Antibody Fv mutants against FK506-binding protein 1

Target, FK506-binding protein 1: MSEELPQIEIVQEGDNTTFAKPGDTVTIHYDGKLTNGKEFDSSRKRGKPFTCTVGVGQVIKGWDISLTNNYGKGGANLPKISKGTKAILTIPPNLAYGPRGIPPIIGPNETLVFEVELLGVNGQ

Starting Fv, numbered sequentially along each chain: VH: QVQLVQSGAEVKKPGASVKVSCKAFGYTFTLAFFHWVRQAPGQGLEWVGWISLESGITNYAQKFQGRVTMTRDTSISTAYMELSRLRSDDTAVYYCARTEFISDFLGIWGQGTMVTVSS VL: DIQMTQSPSSVSASVGDRVTIACRASESIDDWLNWYQQRPGKAPQLLIYAADDLYSGVPSRFSGSGSGTDFTLTINSLQPEDFATYYCQQDYSVSVTFGGGTKLEIK

This is the structural model for those sequences.
Amino acid sequence: MSEELPQIEIVQEGDNTTFAKPGDTVTIHYDGKLTNGKEFDSSRKRGKPFTCTVGVGQVIKGWDISLTNNYGKGGANLPKISKGTKAILTIPPNLAYGPRGIPPIIGPNETLVFEVELLGVNGQ
Amino acid sequence: QVQLVQSGAEVKKPGASVKVSCKAFGYTFTLAFFHWVRQAPGQGLEWVGWISLESGITNYAQKFQGRVTMTRDTSISTAYMELSRLRSDDTAVYYCARTEFISDFLGIWGQGTMVTVSS
Amino acid sequence: DIQMTQSPSSVSASVGDRVTIACRASESIDDWLNWYQQRPGKAPQLLIYAADDLYSGVPSRFSGSGSGTDFTLTINSLQPEDFATYYCQQDYSVSVTFGGGTKLEIK
């Protein structure tokens, strides 16, 4: 099996200069949905952007790969995400919650779809 | 940065119950698992169960079914584990650990709570 | 439940040595394997997640490998602070299990 990568669709280009590297802190708005469109989480509905360190295992592997451009290694059909980018991330279960899921909200082996907006990298 | 602070050590007699708390400080999300893991003196790590912070749904190791209850209070970012009908072999350090929202491993651990069961 | 078997149960080594620790799962867990370090009197700390990814702040002398059922933790050029007990753990199943541990002692 080849390495599995998330699918990234750029909806709105960012600044194309500010990119996250492993160890960077990012600030993101996101909306998480199942493939049937059912929303399971939203930073926008909570009214607060999500902040995390990327590329270091503090978030699901699909986010680490997507936000750091595969830890700087790139990949086929893996666009870079810069500050200001809006994107749709389609994350297979092996890069998300796998066979465990988060019952009853996320079932086993669910593919997740995130609409994300990268608001900042290291406070910029 | 998230820190987990657990309640203090407990000494109990066989047959009693103990309730251990685990409070998260710092940046906390509701879509995460709080796990409880114990370690008897000189022994390895033993998973007790998890609770989904958002839904309150639990999954317990088969060994503890019927004796453990895990709860949470999201308003104060606190998880609880209650173990009933205590036996001397329940003497252990009880750790809480949690995932961050959107992570799938135990990156954040509490300091541990020693529970001693003796007659 | 998925049984996790670690070997060896203990190993003696000197500062500067290279050490490998094995972990075997009773059924395939793909790469859903984590490694923890536990120093005496302390809570466990995550070292490796997803079989081979270093957790934040973990020195590059630690590495993981494997997939399916057979996994290895390698520590290159041992330092004094590396003398601890190491546990593997699967989270492939909703019922989590740990290996029995490998105690790394100074020779």
């Amino acid at each position: 099996m080849s390495e599995e990568l998330p699918q990234i669709e750029i909806v709105q280009e960012g600044d194309n200069t500010t990119f996250a590297k492993p160890g960077d802190t990012v600030t993101i708005h996101y909306d998480g949905k199942l493939t049937n469109g059912k929303e399971f989480d939203s930073s926008r509905k909570r009214g607060k952007p999500f902040t995390c360190t990327v590329g270091v295992g503090q978030v699901i592997k699909g986010w680490d790969i997507s936000l750091t451009n595969n830890y700087g290694k790139g990949g086929a059909n893996l666009p870079k995400i810069s500050k200001g980018t809006k994107a749709i991330l389609t994350i297979p279960p092996n890069l998300a919650y796998g066979p465990r899921g988060i019952p009853p909200i996320i079932g086993p082996n669910e593919t997740l779809v995130f609409e994300v907006e990268l608001l900042g990298v290291n406070g910029q | 940065q998230v820190q987990l602070v657990q309640s203090g050590a407990e000494v109990k007699k066989p047959g009693a119950s103990v309730k251990v708390s685990c409070k998260a400080f710092g940046y906390t999300f509701t879509l995460a698992f709080f796990h409880w893991v114990r370690q008897a003196p000189g022994q390895g790590l033993e998973w007790v169960g998890w609770i989904s912070l958002e839904s309150g749904i639990t999954n317990y190791a088969q060994k503890f079914q019927g004796r453990v209850t895990m709860t949470r209070d999201t308003s104060i970012s606190t998880a609880y584990m209650e173990l009933s009908r205590l036996r001397s072999d329940d003497t252990a350090v009880y750790y809480c650990a949690r995932t961050e929202f959107i992570s799938d491993f135990l990156g954040i651990w509490g300091q541990g709570t020693m529970v001693t069961v003796s007659s | 439940d998925i049984q996790m078997t670690q070997s060896p149960s203990s190993v003696s080594a000197s500062v500067g040595d290279r050490v490998t620790i094995a972990c075997r799962a009773s059924e395939s867990i793909d790469d859903w394997l984590n490694w923890y370090q536990q120093r005496p009197g302390k809570a466990p700390q995550l070292l490796i997640y997803a079989a081979d990814d270093l957790y934040s702040g973990v020195p590059s002398r630690f590495s993981g490998s494997g997939s399916g059922t057979d996994f290895t933790l390698t520590i290159n050029s041992l330092q004094p602070e590396d003398f601890a007990t190491y546990y593997c753990q699967q989270d492939y199943s909703v019922s989590v299990t740990f290996g029995g541990g490998t105690k790394l002692e100074i020779k």

All structures and outcomes here are computed predictions, and none has been checked by experiment.

1. Arginine goes in place of heavy-chain Phe105, which rests against target Gly57. The mutant is predicted to bind more tightly and becomes the running best. Arginine hydrogen-bonds to the backbone of target Gly57 and Val59, suggesting that this loop suits a donor better than a ring.

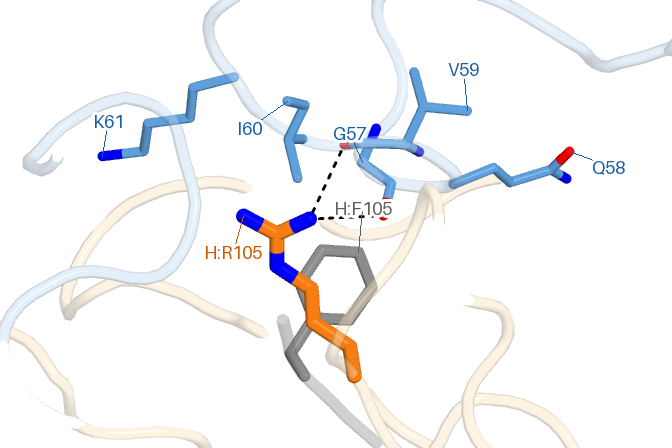
Heavy-chain Phe105 (gray) and its arginine replacement (orange), with target residues Gly57 to Lys61 (blue). In every panel, a dashed line is a polar contact in that particular model; the text counts only contacts that most of the models share.

2. The heavy chain takes serine in place of Phe29, which contacts target Tyr30 and Arg46, and asparagine in place of Leu31, which contacts target Phe40 and Ile105. Much tighter binding is predicted, and both mutations are kept. Serine only grazes target Arg46, while asparagine lies against it and hydrogen-bonds to target Asp41. Polar residues may suit this charged patch, though neither mutation is tested alone.

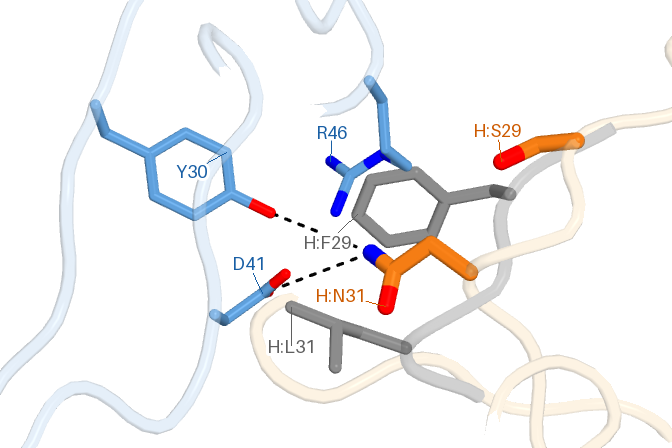
Heavy-chain Ser29 and Asn31 near target Tyr30, Asp41 and Arg46, with the previous binder overlaid on the new pose.

3. Glycine stands in place of heavy-chain Asp104, which touches target Tyr97 and forms a salt bridge with target Arg100. This is predicted to be severely damaging and is dropped. Glycine scarcely reaches either residue; lost packing and a more flexible CDR-H3 are plausible causes.

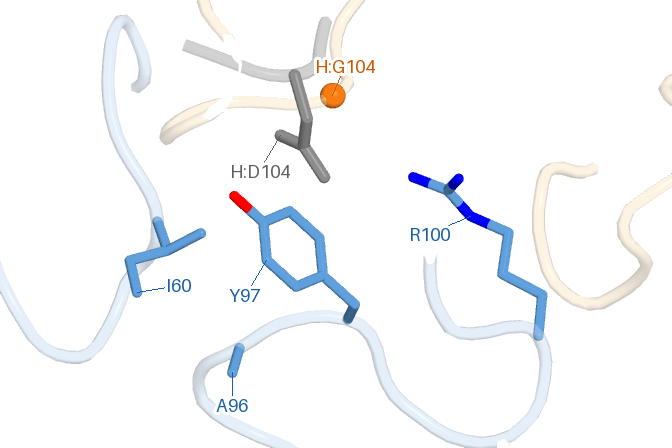
Glycine in place of heavy-chain Asp104, with target Tyr97 and Arg100.

4. The light chain takes histidine in place of Tyr55, which contacts target Gly57 and Gln58, and arginine in place of Tyr92, which touches target Pro99 and shares a backbone hydrogen bond with target Arg100. Predicted to bind far more weakly, the mutant is set aside. It cannot be placed reliably on the target, so contacts cannot show which mutation is responsible.

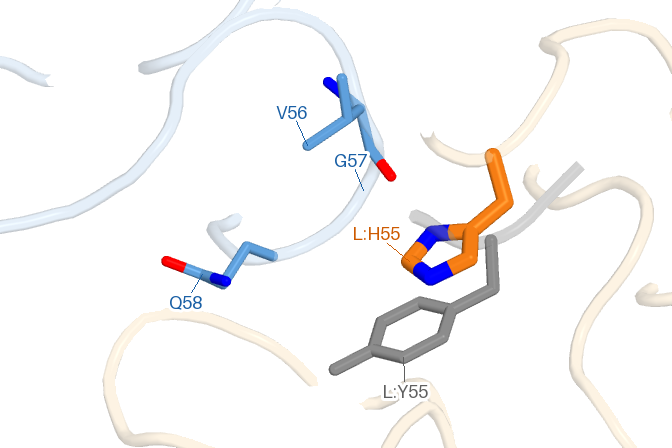
Histidine in place of light-chain Tyr55, with target Val56, Gly57 and Gln58.

5. Proline goes in place of heavy-chain Asp104, the partner of target Tyr97 and Arg100. The mutation is predicted to be advantageous and joins the running best. Proline gives up the salt bridge but nestles against target Ile60 and Tyr97. Taken with the glycine result, this suggests that packing and rigidity matter more here than charge.

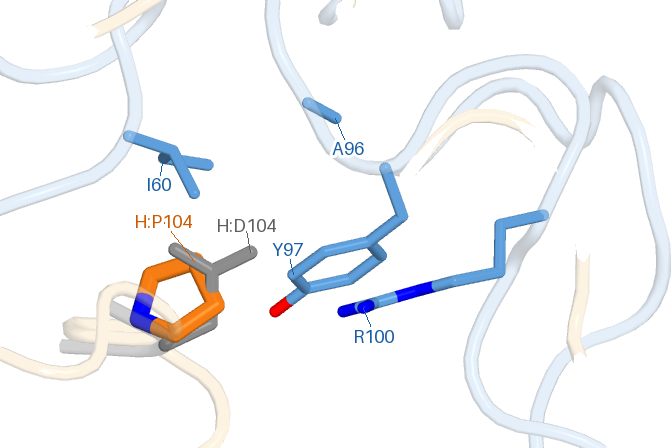
Proline in place of heavy-chain Asp104, with target Ile60, Tyr97 and Arg100.

6. The light chain receives glutamine in place of both Leu54, which brushes target Val56, and Tyr55, which lies on target Gly57. Predicted binding is far weaker, and neither is kept. Gln54 has no stable contact, Gln55 only skims the loop, and light-chain Ser56 loses its hydrogen bond to target Gln58. Both mutants lacking Tyr55 fare badly, which implicates its ring without isolating it.

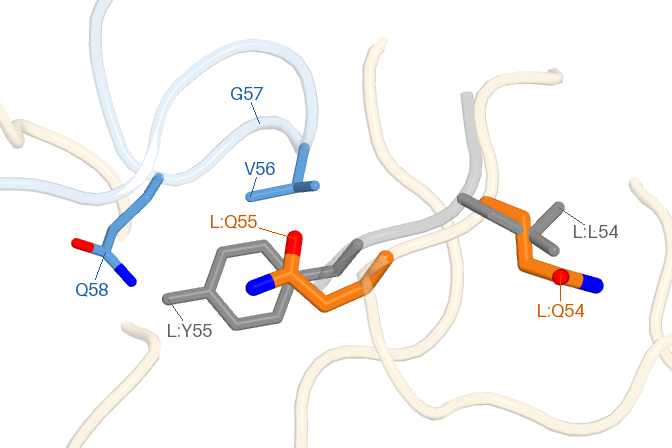
Glutamines in place of light-chain Leu54 and Tyr55, with target Val56, Gly57 and Gln58.

7. Tyrosine stands in place of heavy-chain Ile102, which sits among target Phe50, Ile60, Trp63 and Phe114. The mutant is predicted to bind much more weakly and is discarded. Tyrosine keeps the backbone hydrogen bond to target Ile60 and adds one to target Tyr97, but stops packing against Ile60 and Phe114. It is probably too bulky or polar for this hydrophobic pocket.

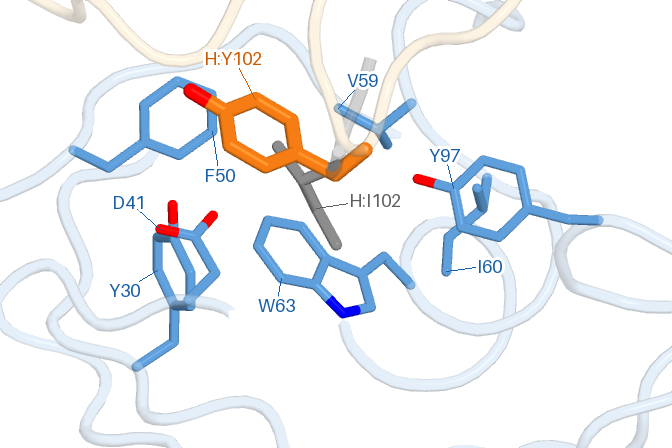
Tyrosine in place of heavy-chain Ile102, with target Phe50, Ile60, Trp63 and Tyr97.

8. Serine goes in place of heavy-chain Thr28, which has no stable target contact. Predicted binding is essentially unchanged, so threonine stays. Serine meets target Lys48, a contact that apparently adds little.

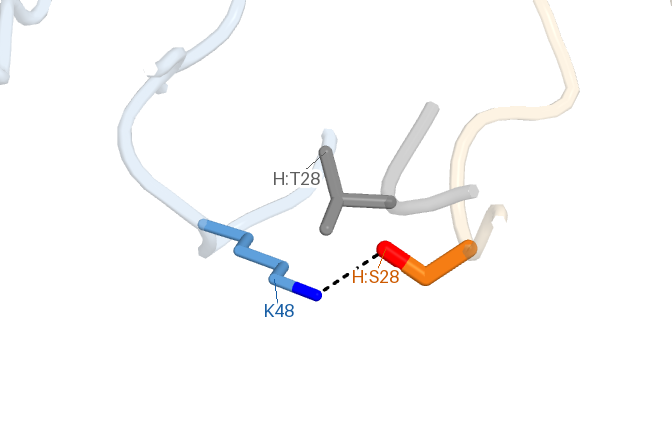
Serine in place of heavy-chain Thr28, with target Lys48.

9. The heavy chain takes proline in place of Trp50, which grazes target Ile102, Pro103 and Ile105, and threonine in place of Glu100, which grazes target Phe50. Together they are predicted to be advantageous and are carried forward. Neither new residue holds a target contact. Heavy-chain Tyr27 gains target Lys48, and heavy-chain Ile102 trades packing against target Ile60 for target Tyr30. The benefit may be indirect, as the contacts do not clearly explain it.

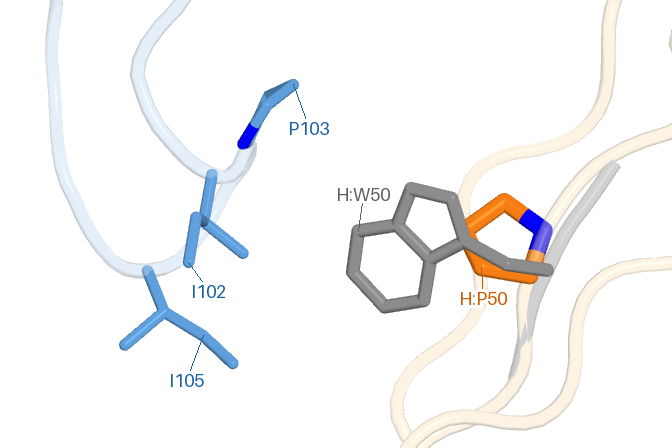
Proline in place of heavy-chain Trp50, with target Ile102, Pro103 and Ile105.

10. This mutant has tyrosine in place of light-chain Val96, which leans on target Arg100. The mutation is predicted to be tolerated without benefit and is not kept. Tyrosine retains the contact and adds a hydrogen bond to that arginine, perhaps merely replacing one made with water.

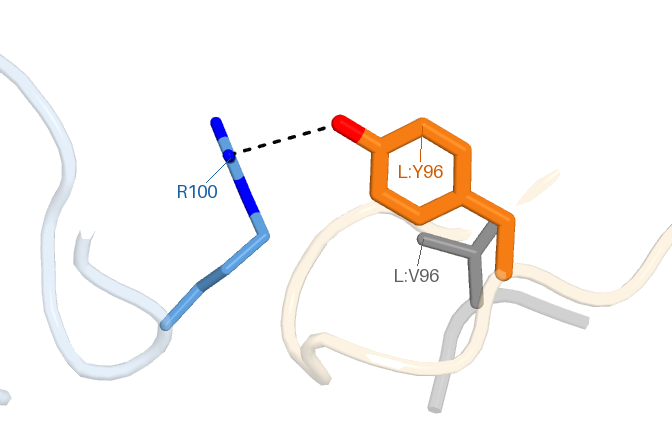
Tyrosine in place of light-chain Val96, with target Arg100.

11. Aspartate goes in place of heavy-chain Asn31, which hydrogen-bonds to target Tyr30 and Asp41. Little change in binding is predicted, and the running best stands. Aspartate forms a salt bridge with target Arg46 but lies near the like-charged Asp41, so attraction and repulsion may cancel.

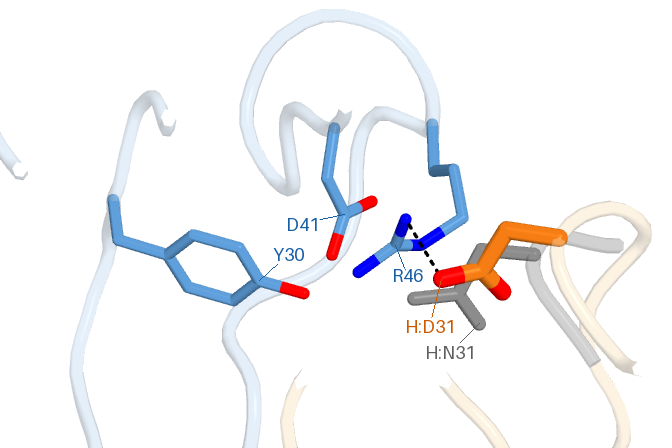
Aspartate in place of heavy-chain Asn31, with target Tyr30, Asp41 and Arg46.

12. Tryptophan stands in place of heavy-chain Tyr27, which touches target Lys48 and hydrogen-bonds to the backbone of target Pro49. The mutant is predicted to bind about as tightly, and tyrosine remains. Tryptophan loses the hydrogen bond and hardly reaches the lysine, suggesting that these contacts contribute little.

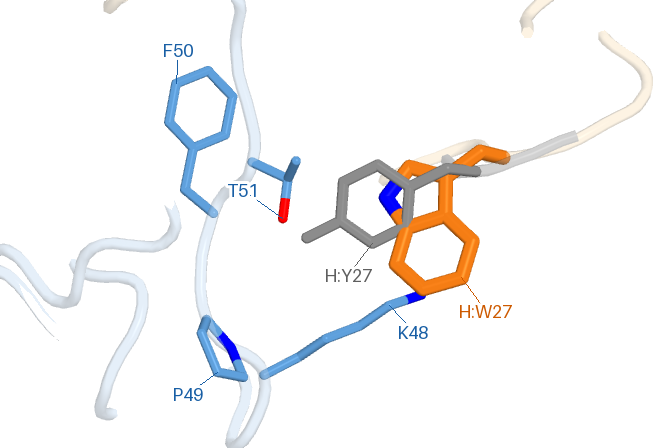
Tryptophan in place of heavy-chain Tyr27, with target Lys48 and Pro49.

13. Glutamate goes in place of light-chain Asp53, the salt-bridge partner of target Lys61. The exchange is predicted to be neutral and is not adopted. Glutamate preserves the bridge and lies along the lysine, so extra length seems to offer nothing.

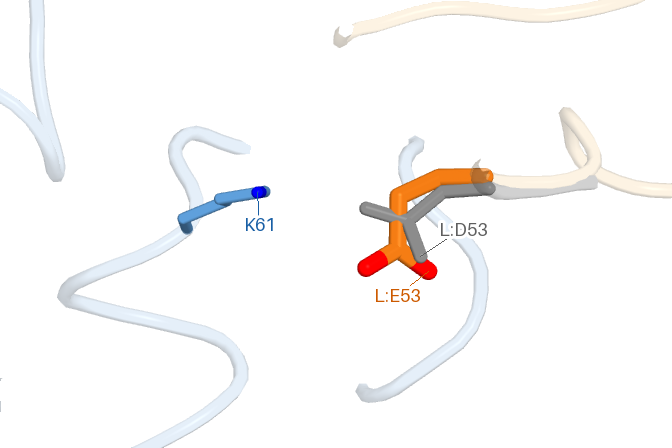
Glutamate in place of light-chain Asp53, with target Lys61.

14. The light chain takes tyrosine in place of Asp53, paired with target Lys61, and asparagine in place of Ser56, which touches and hydrogen-bonds to target Val56 and Gln58. Predicted binding holds level, leaving the running best unchanged. Tyrosine rests on the lysine, and asparagine keeps only the Val56 contacts. Light-chain Asp31 now forms a salt bridge with target Lys61, possibly compensating.

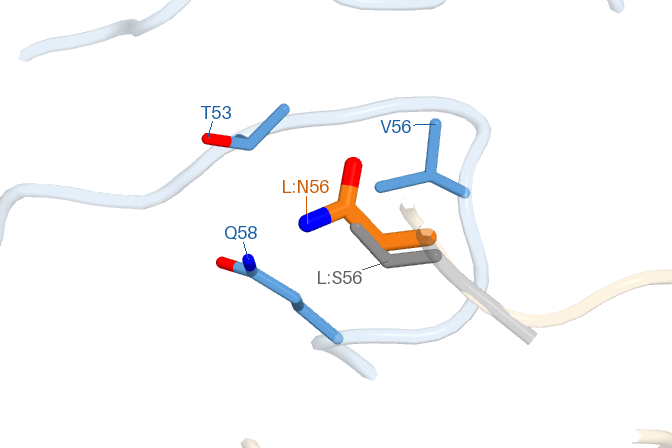
Asparagine in place of light-chain Ser56, with target Thr53, Val56 and Gln58.

15. Serine goes in place of heavy-chain Arg105, which hydrogen-bonds to target Gly57 and Val59, and glutamine in place of light-chain Ser93, whose backbone bonds to target Arg100. The mutant is predicted to bind more weakly and is dropped. Glutamine keeps its backbone bond, but the new serine loses both of arginine's, the likelier cause. Light-chain Val96 also loses its packing against target Arg100.

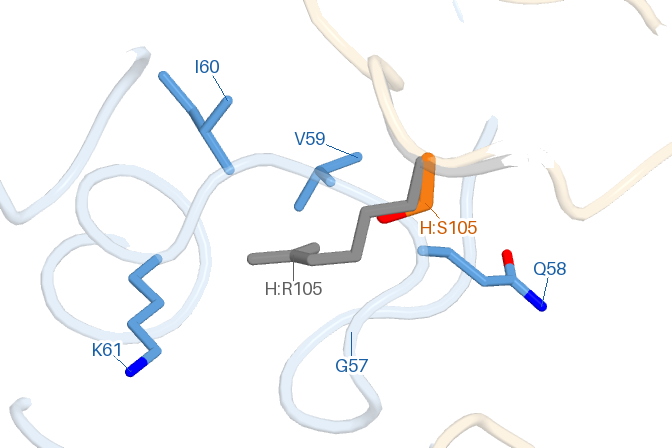
Serine in place of heavy-chain Arg105, with target residues Gly57 to Lys61.

16. Valine stands in place of heavy-chain Ile102, surrounded by target Tyr30, Phe50, Val59, Trp63 and Phe114, and methionine in place of light-chain Tyr92, which contacts target Pro99 and Arg100. The pair is predicted to be tolerated, with no gain, and is not kept. Only the contact with target Val59 disappears, and both backbone hydrogen bonds persist, so these nonpolar substitutes appear to do much the same job.

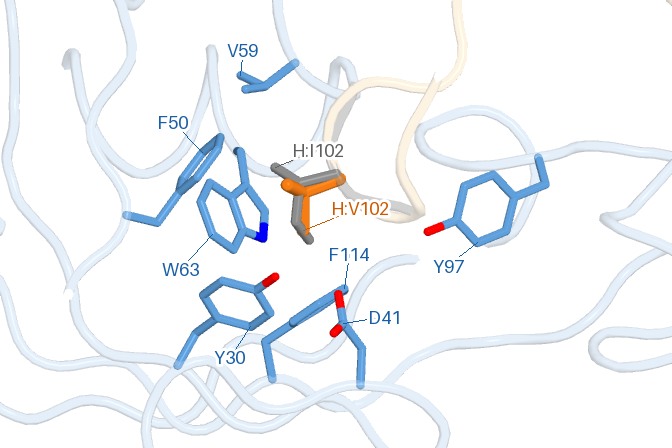
Valine in place of heavy-chain Ile102, with target Tyr30, Phe50, Val59, Trp63 and Phe114.

The overall best design is mutant 9: VH: QVQLVQSGAEVKKPGASVKVSCKAFGYTSTNAFFHWVRQAPGQGLEWVGPISLESGITNYAQKFQGRVTMTRDTSISTAYMELSRLRSDDTAVYYCARTTFISPRLGIWGQGTMVTVSS VL: DIQMTQSPSSVSASVGDRVTIACRASESIDDWLNWYQQRPGKAPQLLIYAADDLYSGVPSRFSGSGSGTDFTLTINSLQPEDFATYYCQQDYSVSVTFGGGTKLEIK

It carries heavy-chain Ser29, Asn31, Pro50, Thr100, Pro104 and Arg105 with the starting light chain. Its interface is confidently modelled, and it is predicted to bind far more tightly than the starting Fv.

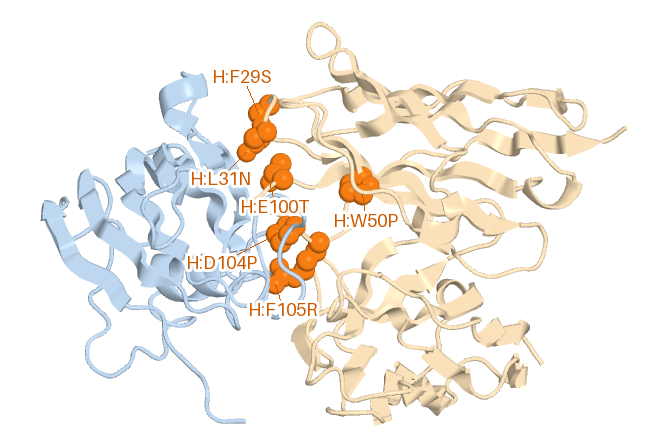
The final complex, with the target pale blue, the binder pale orange and side chains that differ from the start as orange spheres.

The predictions favor an interface centered on CDR-H3. Heavy-chain position 102 suits a branched aliphatic residue in the target's aromatic pocket, 104 a proline against target Ile60 and Tyr97, and 105 a long hydrogen-bond donor reaching the backbone of target Gly57 and Val59. They also favor two heavy-chain pairs, each introduced together: polar residues at 29 and 31, near target Asp41 and Arg46, and Pro50 with Thr100. On the light chain, they favor keeping Tyr55 against target Gly57, and tyrosine or methionine at 92 against target Pro99. Heavy-chain 27 and 28 and light-chain 53, 56 and 96 accept the substitutions tried. The predictions disfavor tyrosine at heavy-chain 102 and glycine at 104 and, on the evidence of double mutants, shortening heavy-chain Arg105 or replacing light-chain Tyr55.